Researcher: An arginine near the C-terminus of our target, ureidoglycolate hydrolase, stands out just beyond a glutamate-rich strand. How does the starting minibinder meet this site?

Target: MPSYKSAPATSISIPISPLTPAAFAPFGTIIENPKHAPTGGTVNQGTAAKYPEISPFVSYPAPSGKPGAGHMNLFVCNPRTLTDNGRTFTVHILERHPYTTQTFIPIGLDKSDPGRKYLVIVAPTLDVAHGGSKAKSTMRQPPYPAKERTRTGIRGTPPYPVQSGVGSSGDLSSGASTDLSGTVNQKGRGLPDLNNIRAFKCRGDQAVTYGVGTWHAPMVVLGDGPIEFVVVMHENGVPLEDCEECEIEGGRVKVVVNDGPIKAKL

Starting binder: MSEEERERIRRRIRELRRRLRESEDPAERRRIAREIAELLRRLGFNVILIIVRGEIEIIPLQDEEAWERLERFLRE

In silico complex, binder last:
């Protein structure tokens, strides 16, 4: 048997990138001033420029059959604890909303605020239907299933393939191959792709919409004080349909937020 | 690492996976999974454990070849 390759680093170190439409497209939509002529024209007696449909606001039926209703909440997000002497933020939780978009709109954050910033941390979803070398992330999860946007009313399918008692053993084997116990259980769980996690620094004049089923960390605020967000999504009141969580064990996923001398302002 | 030590680790992982299938205690399941992950790392697999809907899953880091190698190893 050939020797195994040397073990690589046991943790992931993720750099911060600017939030740009091209980089964020697999995960959702950026809401910001488009800086071009208003596609909805000038309105209100010439006092405003209108840009219609700047972000999706959609929901899909969930397995319970309970309809989602639109909600607008305020989140007061406190600064997060840093690790490694203030150099990193450790990602312990990813979550997703399998049946709705979710939009975060900061209020009162100047686009050039020197003491506060927020990070959007996202992961692609693994396409478990392809297992093995084809178990790469889908860059952007479509409304699931994409082929079911017909008028049949089969909406609300989970954002990952759910094929109970069906399909080739390959699909079940893919799910089972990641299950340490070997027990046949859920397939098509749509796990987060930890190899392709991205972290984006967001300006105060930018908001984000996570696409349906997009894995993301709870909002990460850094700096001297909290940031308030208007949060818009659909909810049906069934906790596991409104939110799915993934705990990342061992503190091995880290975002580099400072790479210089530590400035102790806690 | 000797081939004998590698085989010892492989046998230990098989035993731990059997115990994991039998355990209903979340804390015990996590301890077993951590030991499996550490043994896999000693064999050269770079892995992270995650918990999703109460199920313990393992994500190999690196390229797509790592996924295939891990899957093949776990099937044995």

Modeller: Structures and outcomes here are all computed, with no laboratory measurement behind them. That arginine, target Arg252, forms a salt bridge with binder Glu38. The binder's first strand pairs with the backbone of target Glu247 and Glu249, laying its own Ile48, Ile50 and Val52 against largely nonpolar side chains. This design is our reference until a trial improves on it.

Researcher: What do the binder substitutions Arg41Lys/Leu43Phe do?

Modeller: Predicted affinity is essentially unchanged. In the second helix, lysine gives up arginine's packing against target Arg252 but keeps a positive charge beside it, so any repulsion probably remains. Position 43 makes no lasting target contact either way.

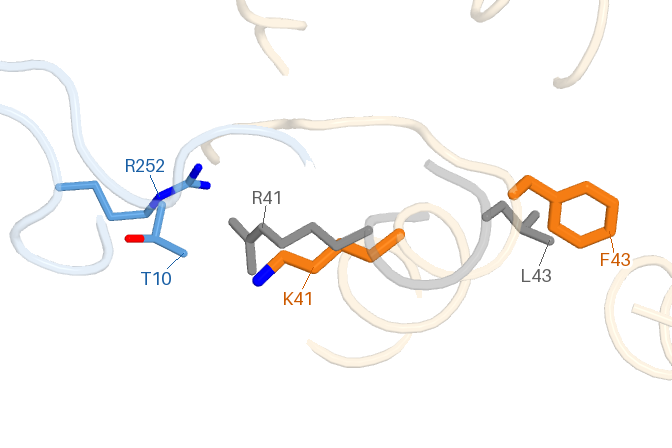
Arg41Lys/Leu43Phe, with old side chains in gray, new ones in orange, and target Thr10 and Arg252 in blue. The close-ups each come from a single predicted structure, whose polar contacts are dashed; the text goes by what most predictions agree on, which may be fewer bonds.

Researcher: And Gly44Val/Leu49Arg/Arg69Glu?

Modeller: There is a large predicted loss, and the binder cannot be placed reliably. Previously, Leu49 paired with and rested against target Glu249, loop residue Gly44 grazed target Pro8, and Arg69 had no steady partner. Valine may strain a turn suited to glycine, or arginine may disturb the strand, but their effects cannot be separated.

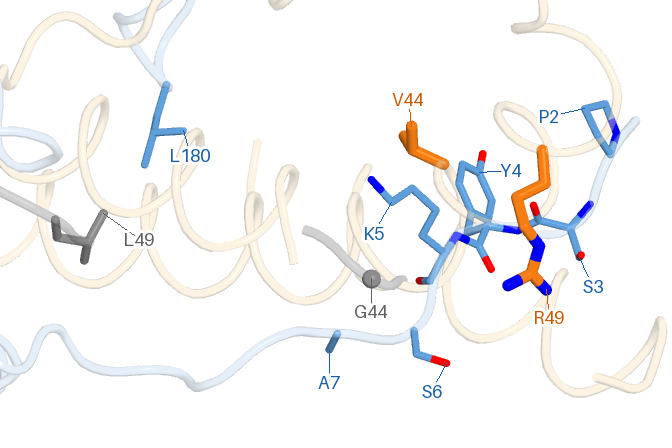
Leu49Arg and Gly44Val laid onto the earlier pose, with target Tyr4, Lys5, Ala7 and Leu180.

Researcher: What about Ile48Thr/Arg53Asn/Leu61Ile?

Modeller: The modelled interaction gets weaker. Ile48 lay against target Ile12, Leu194 and Arg252, whereas threonine hydrogen-bonds to the backbone of target Glu249. In the binder's loops, Asn53 loses arginine's salt bridge to target Glu244, while Ile61 still reaches target Ile12. Lost nonpolar packing and the shorter side chain at 53 are both plausible causes.

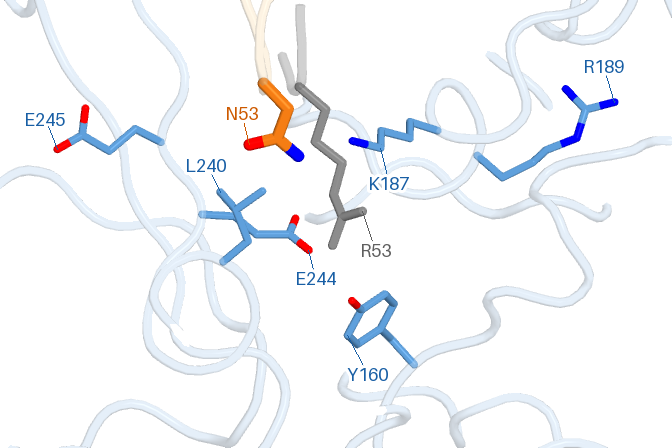
Arg53Asn, with target Lys187, Leu240, Glu244 and Glu245.

Researcher: How does Asp63Tyr/Leu74Tyr fare?

Modeller: Computed binding stays about level. Tyr63 gives a previously unengaged loop position contacts with target Leu126 and Asn195, while Tyr74 loses leucine's faint touch on target Ser177. The binder shifts and its first helix loses contacts with target Leu180 and Ser181, perhaps cancelling any benefit.

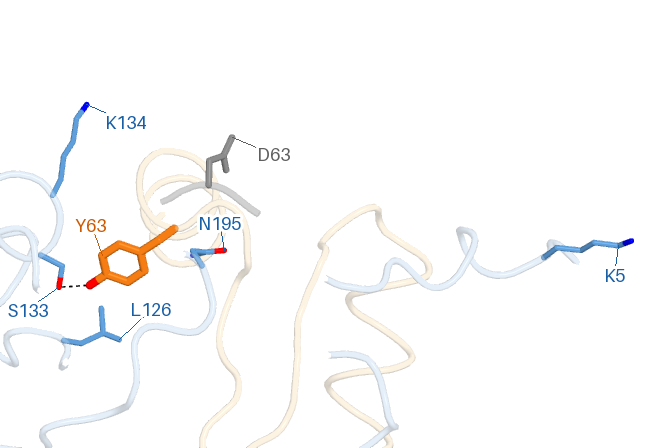
Asp63Tyr, with target Leu126, Ser133 and Asn195.

Researcher: What happens with Arg17Phe/Ile48Gln?

Modeller: Predicted affinity decreases. Phenylalanine cannot keep the first helix's hydrogen bond from Arg17 to the backbone of target Leu180. In a shifted pose, Gln48 meets target Leu194 and Ile248 and bonds to the Glu249 backbone, but no longer packs against Ile12 or Arg252. This patch may prefer a nonpolar side chain, though neither substitution is isolated.

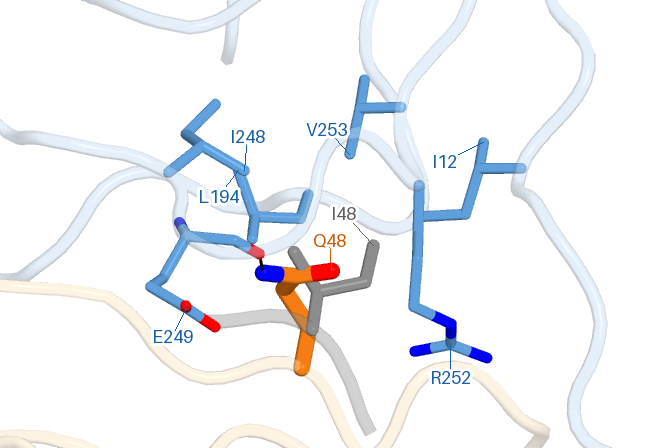
Ile48Gln, with target Ile12, Leu194, Ile248, Glu249 and Arg252.

Researcher: And Glu57Tyr/Glu71Gln?

Modeller: This brings a predicted gain and becomes the reference. On the second strand, Tyr57 gives up glutamate's hydrogen bond to target Thr178 but stays against target Leu191. In the third helix, Gln71 lets go of target Ser177. An aromatic ring plausibly suits a leucine neighbour better than a carboxylate does, although either substitution could be responsible. Binder Arg53 also loses its salt bridge while remaining against target Glu244.

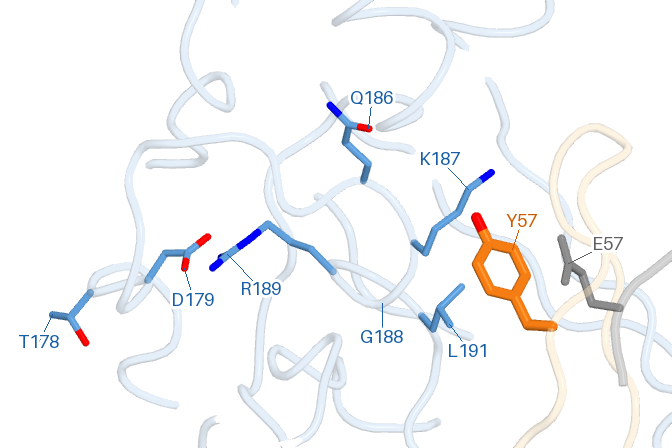
Glu57Tyr, with target Thr178, Asp179, Lys187 and Leu191.

Researcher: What does Glu55Ile/Glu68Arg do from there?

Modeller: The modelled interaction is about as strong as before. Glu55, on the second strand, had a salt bridge to target Lys187, whereas isoleucine only brushes target Gln163. Position 68 goes from marginal contact to nothing steady. As the binder moves, its Arg53 regains the bridge to target Glu244, which may compensate.

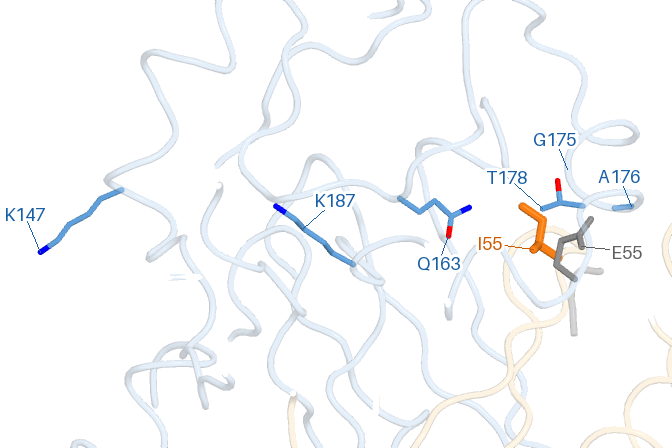
Glu55Ile, with target Gln163, Thr178 and Lys187.

Researcher: How about Arg53Ala/Trp67Ile?

Modeller: The pair is predicted to destabilize the complex. Alanine loses arginine's packing against target Glu244 and scarcely reaches target Glu245, and the pose changes. Trp67 had no stable target contact in this reference, and isoleucine only skims target Val184 and Gln186. That suggests position 53 matters, though removing tryptophan could also unsettle the binder's fold.

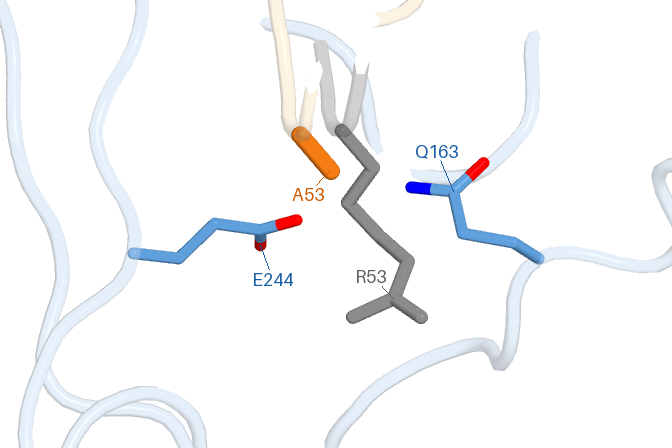
Arg53Ala, with the old binder laid onto the new pose beside target Gln163 and Glu244.

Researcher: What comes of Leu20Tyr/Asn46Asp/Val52Ile?

Modeller: Computed binding goes up, and all three carry forward in the new reference. Tyr20 meets target Leu180 and Ser181, where leucine had lost its hold. Loop residue Asp46 replaces a glancing contact with packing against target Ala7 and a salt bridge to target Arg252. Ile52 keeps target Glu244 and Cys246 and trades Leu191 for Trp215. In the adjusted pose, the binder's Val47 backbone bonds to target Arg252 and its Arg53 bridge returns. Charge pairing and fuller packing may both contribute.

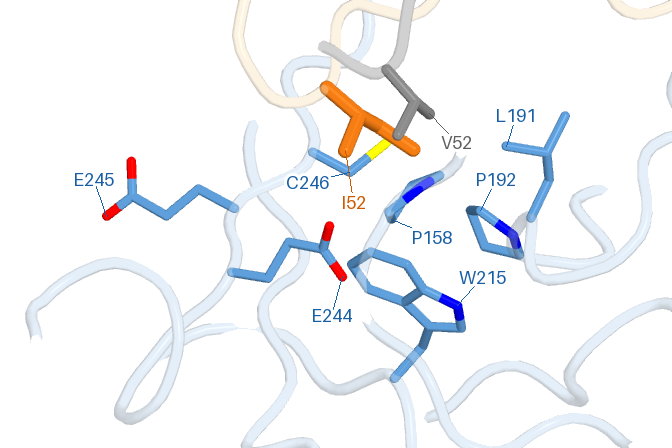
Val52Ile, with target Leu191, Trp215, Glu244 and Cys246.

Researcher: And Tyr20Ile/Asp46Glu/Arg53His?

Modeller: The result is a predicted loss. Ile20 keeps target Leu180 but not Ser181. Glu46 loses the bridge to target Arg252 despite retaining the charge, suggesting that side-chain length matters. His53 still rests against target Leu240 and Glu244, without a salt bridge. The binder also shifts, and no single substitution can take the blame.

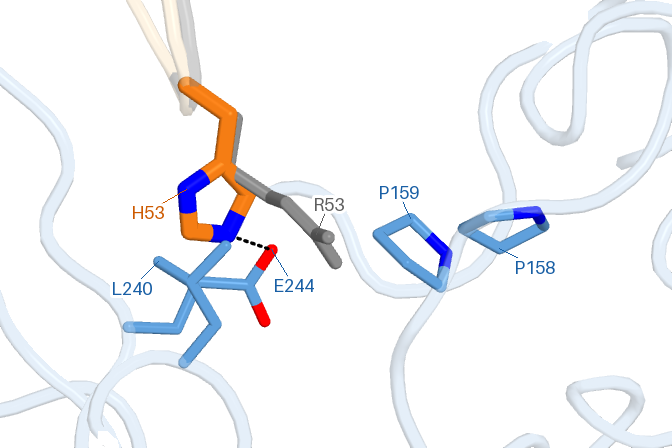
Arg53His, with target Pro158, Leu240 and Glu244.

Researcher: What about Leu49Lys/Ile50Arg/Arg53Val?

Modeller: Predicted affinity decreases sharply, and no dependable bound arrangement emerges. Ile50 sat among target Leu191, Pro192, Cys246 and Ile248, where burying a charge would probably be costly. Leu49's packing against target Glu249 and Arg53's bridge to target Glu244 are also at stake, so that explanation remains an inference.

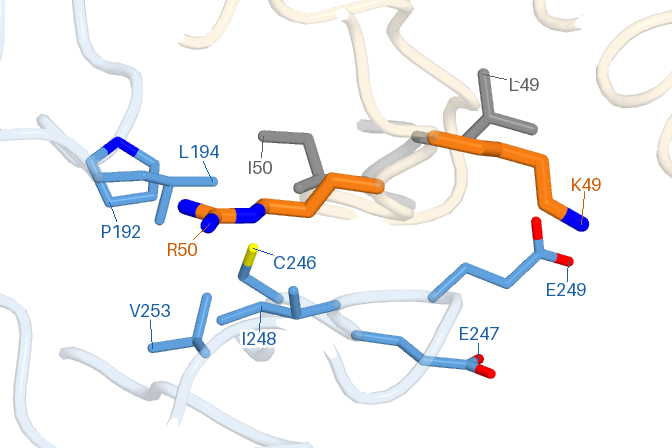
Ile50Arg and Leu49Lys laid onto the earlier pose, with target Pro192, Cys246, Ile248 and Glu249.

Researcher: How does Ile48Thr/Tyr57Glu compare?

Modeller: The modelled interaction gets much weaker. Threonine again exchanges packing, here against target Leu194 and Arg252, for a hydrogen bond to the backbone of target Glu249. Glu57 retains target Leu191 but loses tyrosine's contact with target Asp179, and the pose moves. Both put smaller, more polar groups beside target leucines, which likely suits them poorly.

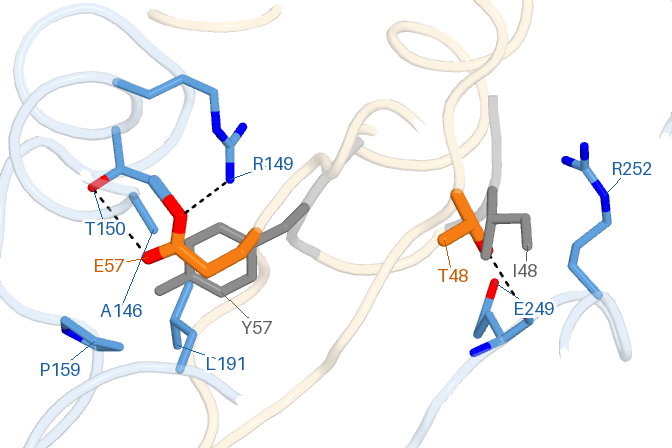
Tyr57Glu and Ile48Thr, with target Leu191, Glu249 and Arg252.

Researcher: And Phe45Tyr/Gln71Thr?

Modeller: There is no clear predicted gain or loss, so the reference stands. Tyr45 loses phenylalanine's slight contact with target Ala7. Thr71 settles against target Val184, where glutamine only skirted the neighbouring residues. These peripheral changes appear to be tolerated.

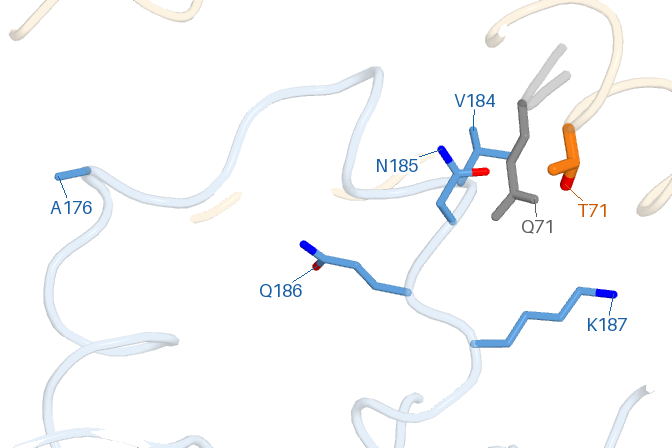
Gln71Thr, with target Val184, Asn185, Gln186 and Lys187.

Researcher: What does Arg53Tyr/Glu55Asn do?

Modeller: Computed binding goes down. Tyr53 keeps target Leu240 and Glu244 and adds Thr157 and Pro158, but cannot form a salt bridge. Asn55 sheds glutamate's like-charge encounter with target Asp179, along with its hydrogen bonds to target Ser181, and meets target Asp171 as the binder shifts. The added packing apparently fails to replace the lost polar interactions.

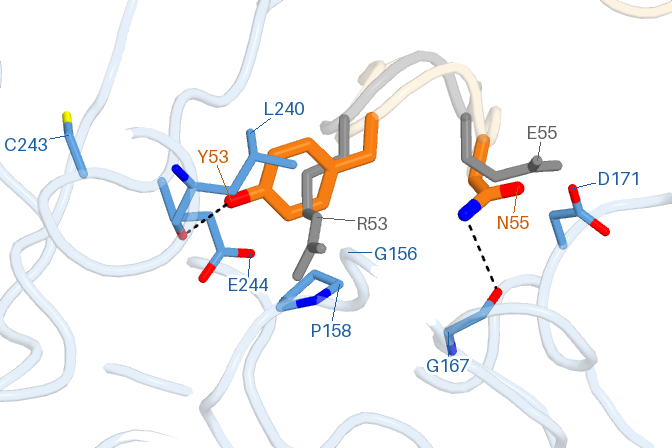
Arg53Tyr/Glu55Asn, with target Pro158, Asp171, Leu240 and Glu244.

Researcher: What about Phe45Leu/Gln62Gly?

Modeller: This pair is predicted to stabilize the complex and joins the reference. The loop residues' own contacts do not explain why: position 45 still grazes target Ala7, and the backbone at 62 still bonds to target Asn195. After a shift, binder Ile59 reaches target Leu191, and the binder's Pro60 backbone also bonds to Asn195. Glycine's flexibility might allow this, but its effect is not isolated.

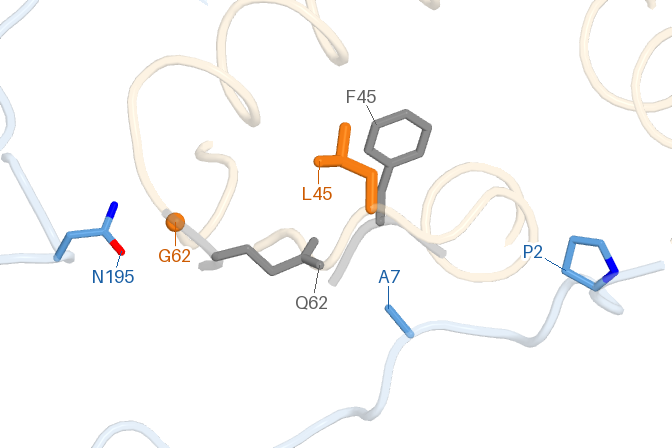
Gln62Gly and Phe45Leu, with target Pro2, Ala7 and Asn195.

Researcher: Which design is best overall?

Modeller: The one carrying Leu20Tyr/Phe45Leu/Asn46Asp/Val52Ile/Glu57Tyr/Gln62Gly/Glu71Gln, which has a confidently modelled interface and a large predicted gain over the start.

Final binder: MSEEERERIRRRIRELRRRYRESEDPAERRRIAREIAELLRRLGLDVILIIIRGEIYIIPLGDEEAWERLQRFLRE

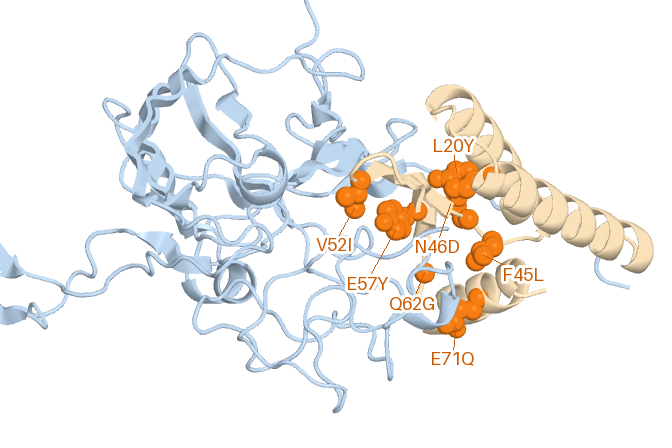
The final complex, with the target pale blue, the binder pale orange, and side chains that differ from the start as orange spheres.

Researcher: So what does this target want from a binder?

Modeller: The predictions favor a strand whose backbone at binder positions 49 and 51 pairs with target Glu249 and Glu247. Isoleucines at 48, 50 and 52 cover the target's nonpolar surface, from Ile12 and Leu194 through Pro192 and Cys246 to Trp215. Alongside, binder Tyr57 and Ile59 rest against target Leu191, and the backbone at 60 and 62 bonds to target Asn195.

They also favor complementary charges at the strand's ends: binder Asp46 facing target Arg252, and binder Arg53 facing target Glu244. Every trial replacing Arg53 gives a predicted loss, although one gain comes without its salt bridge, so its reach may matter as well as its charge.

Because the substitutions come in groups, these preferences are inferences. They argue against polar or charged residues at binder positions 48 and 50, glutamate at 46 or 57, and positive charge at 49, and against assuming that extra peripheral contacts will increase predicted affinity.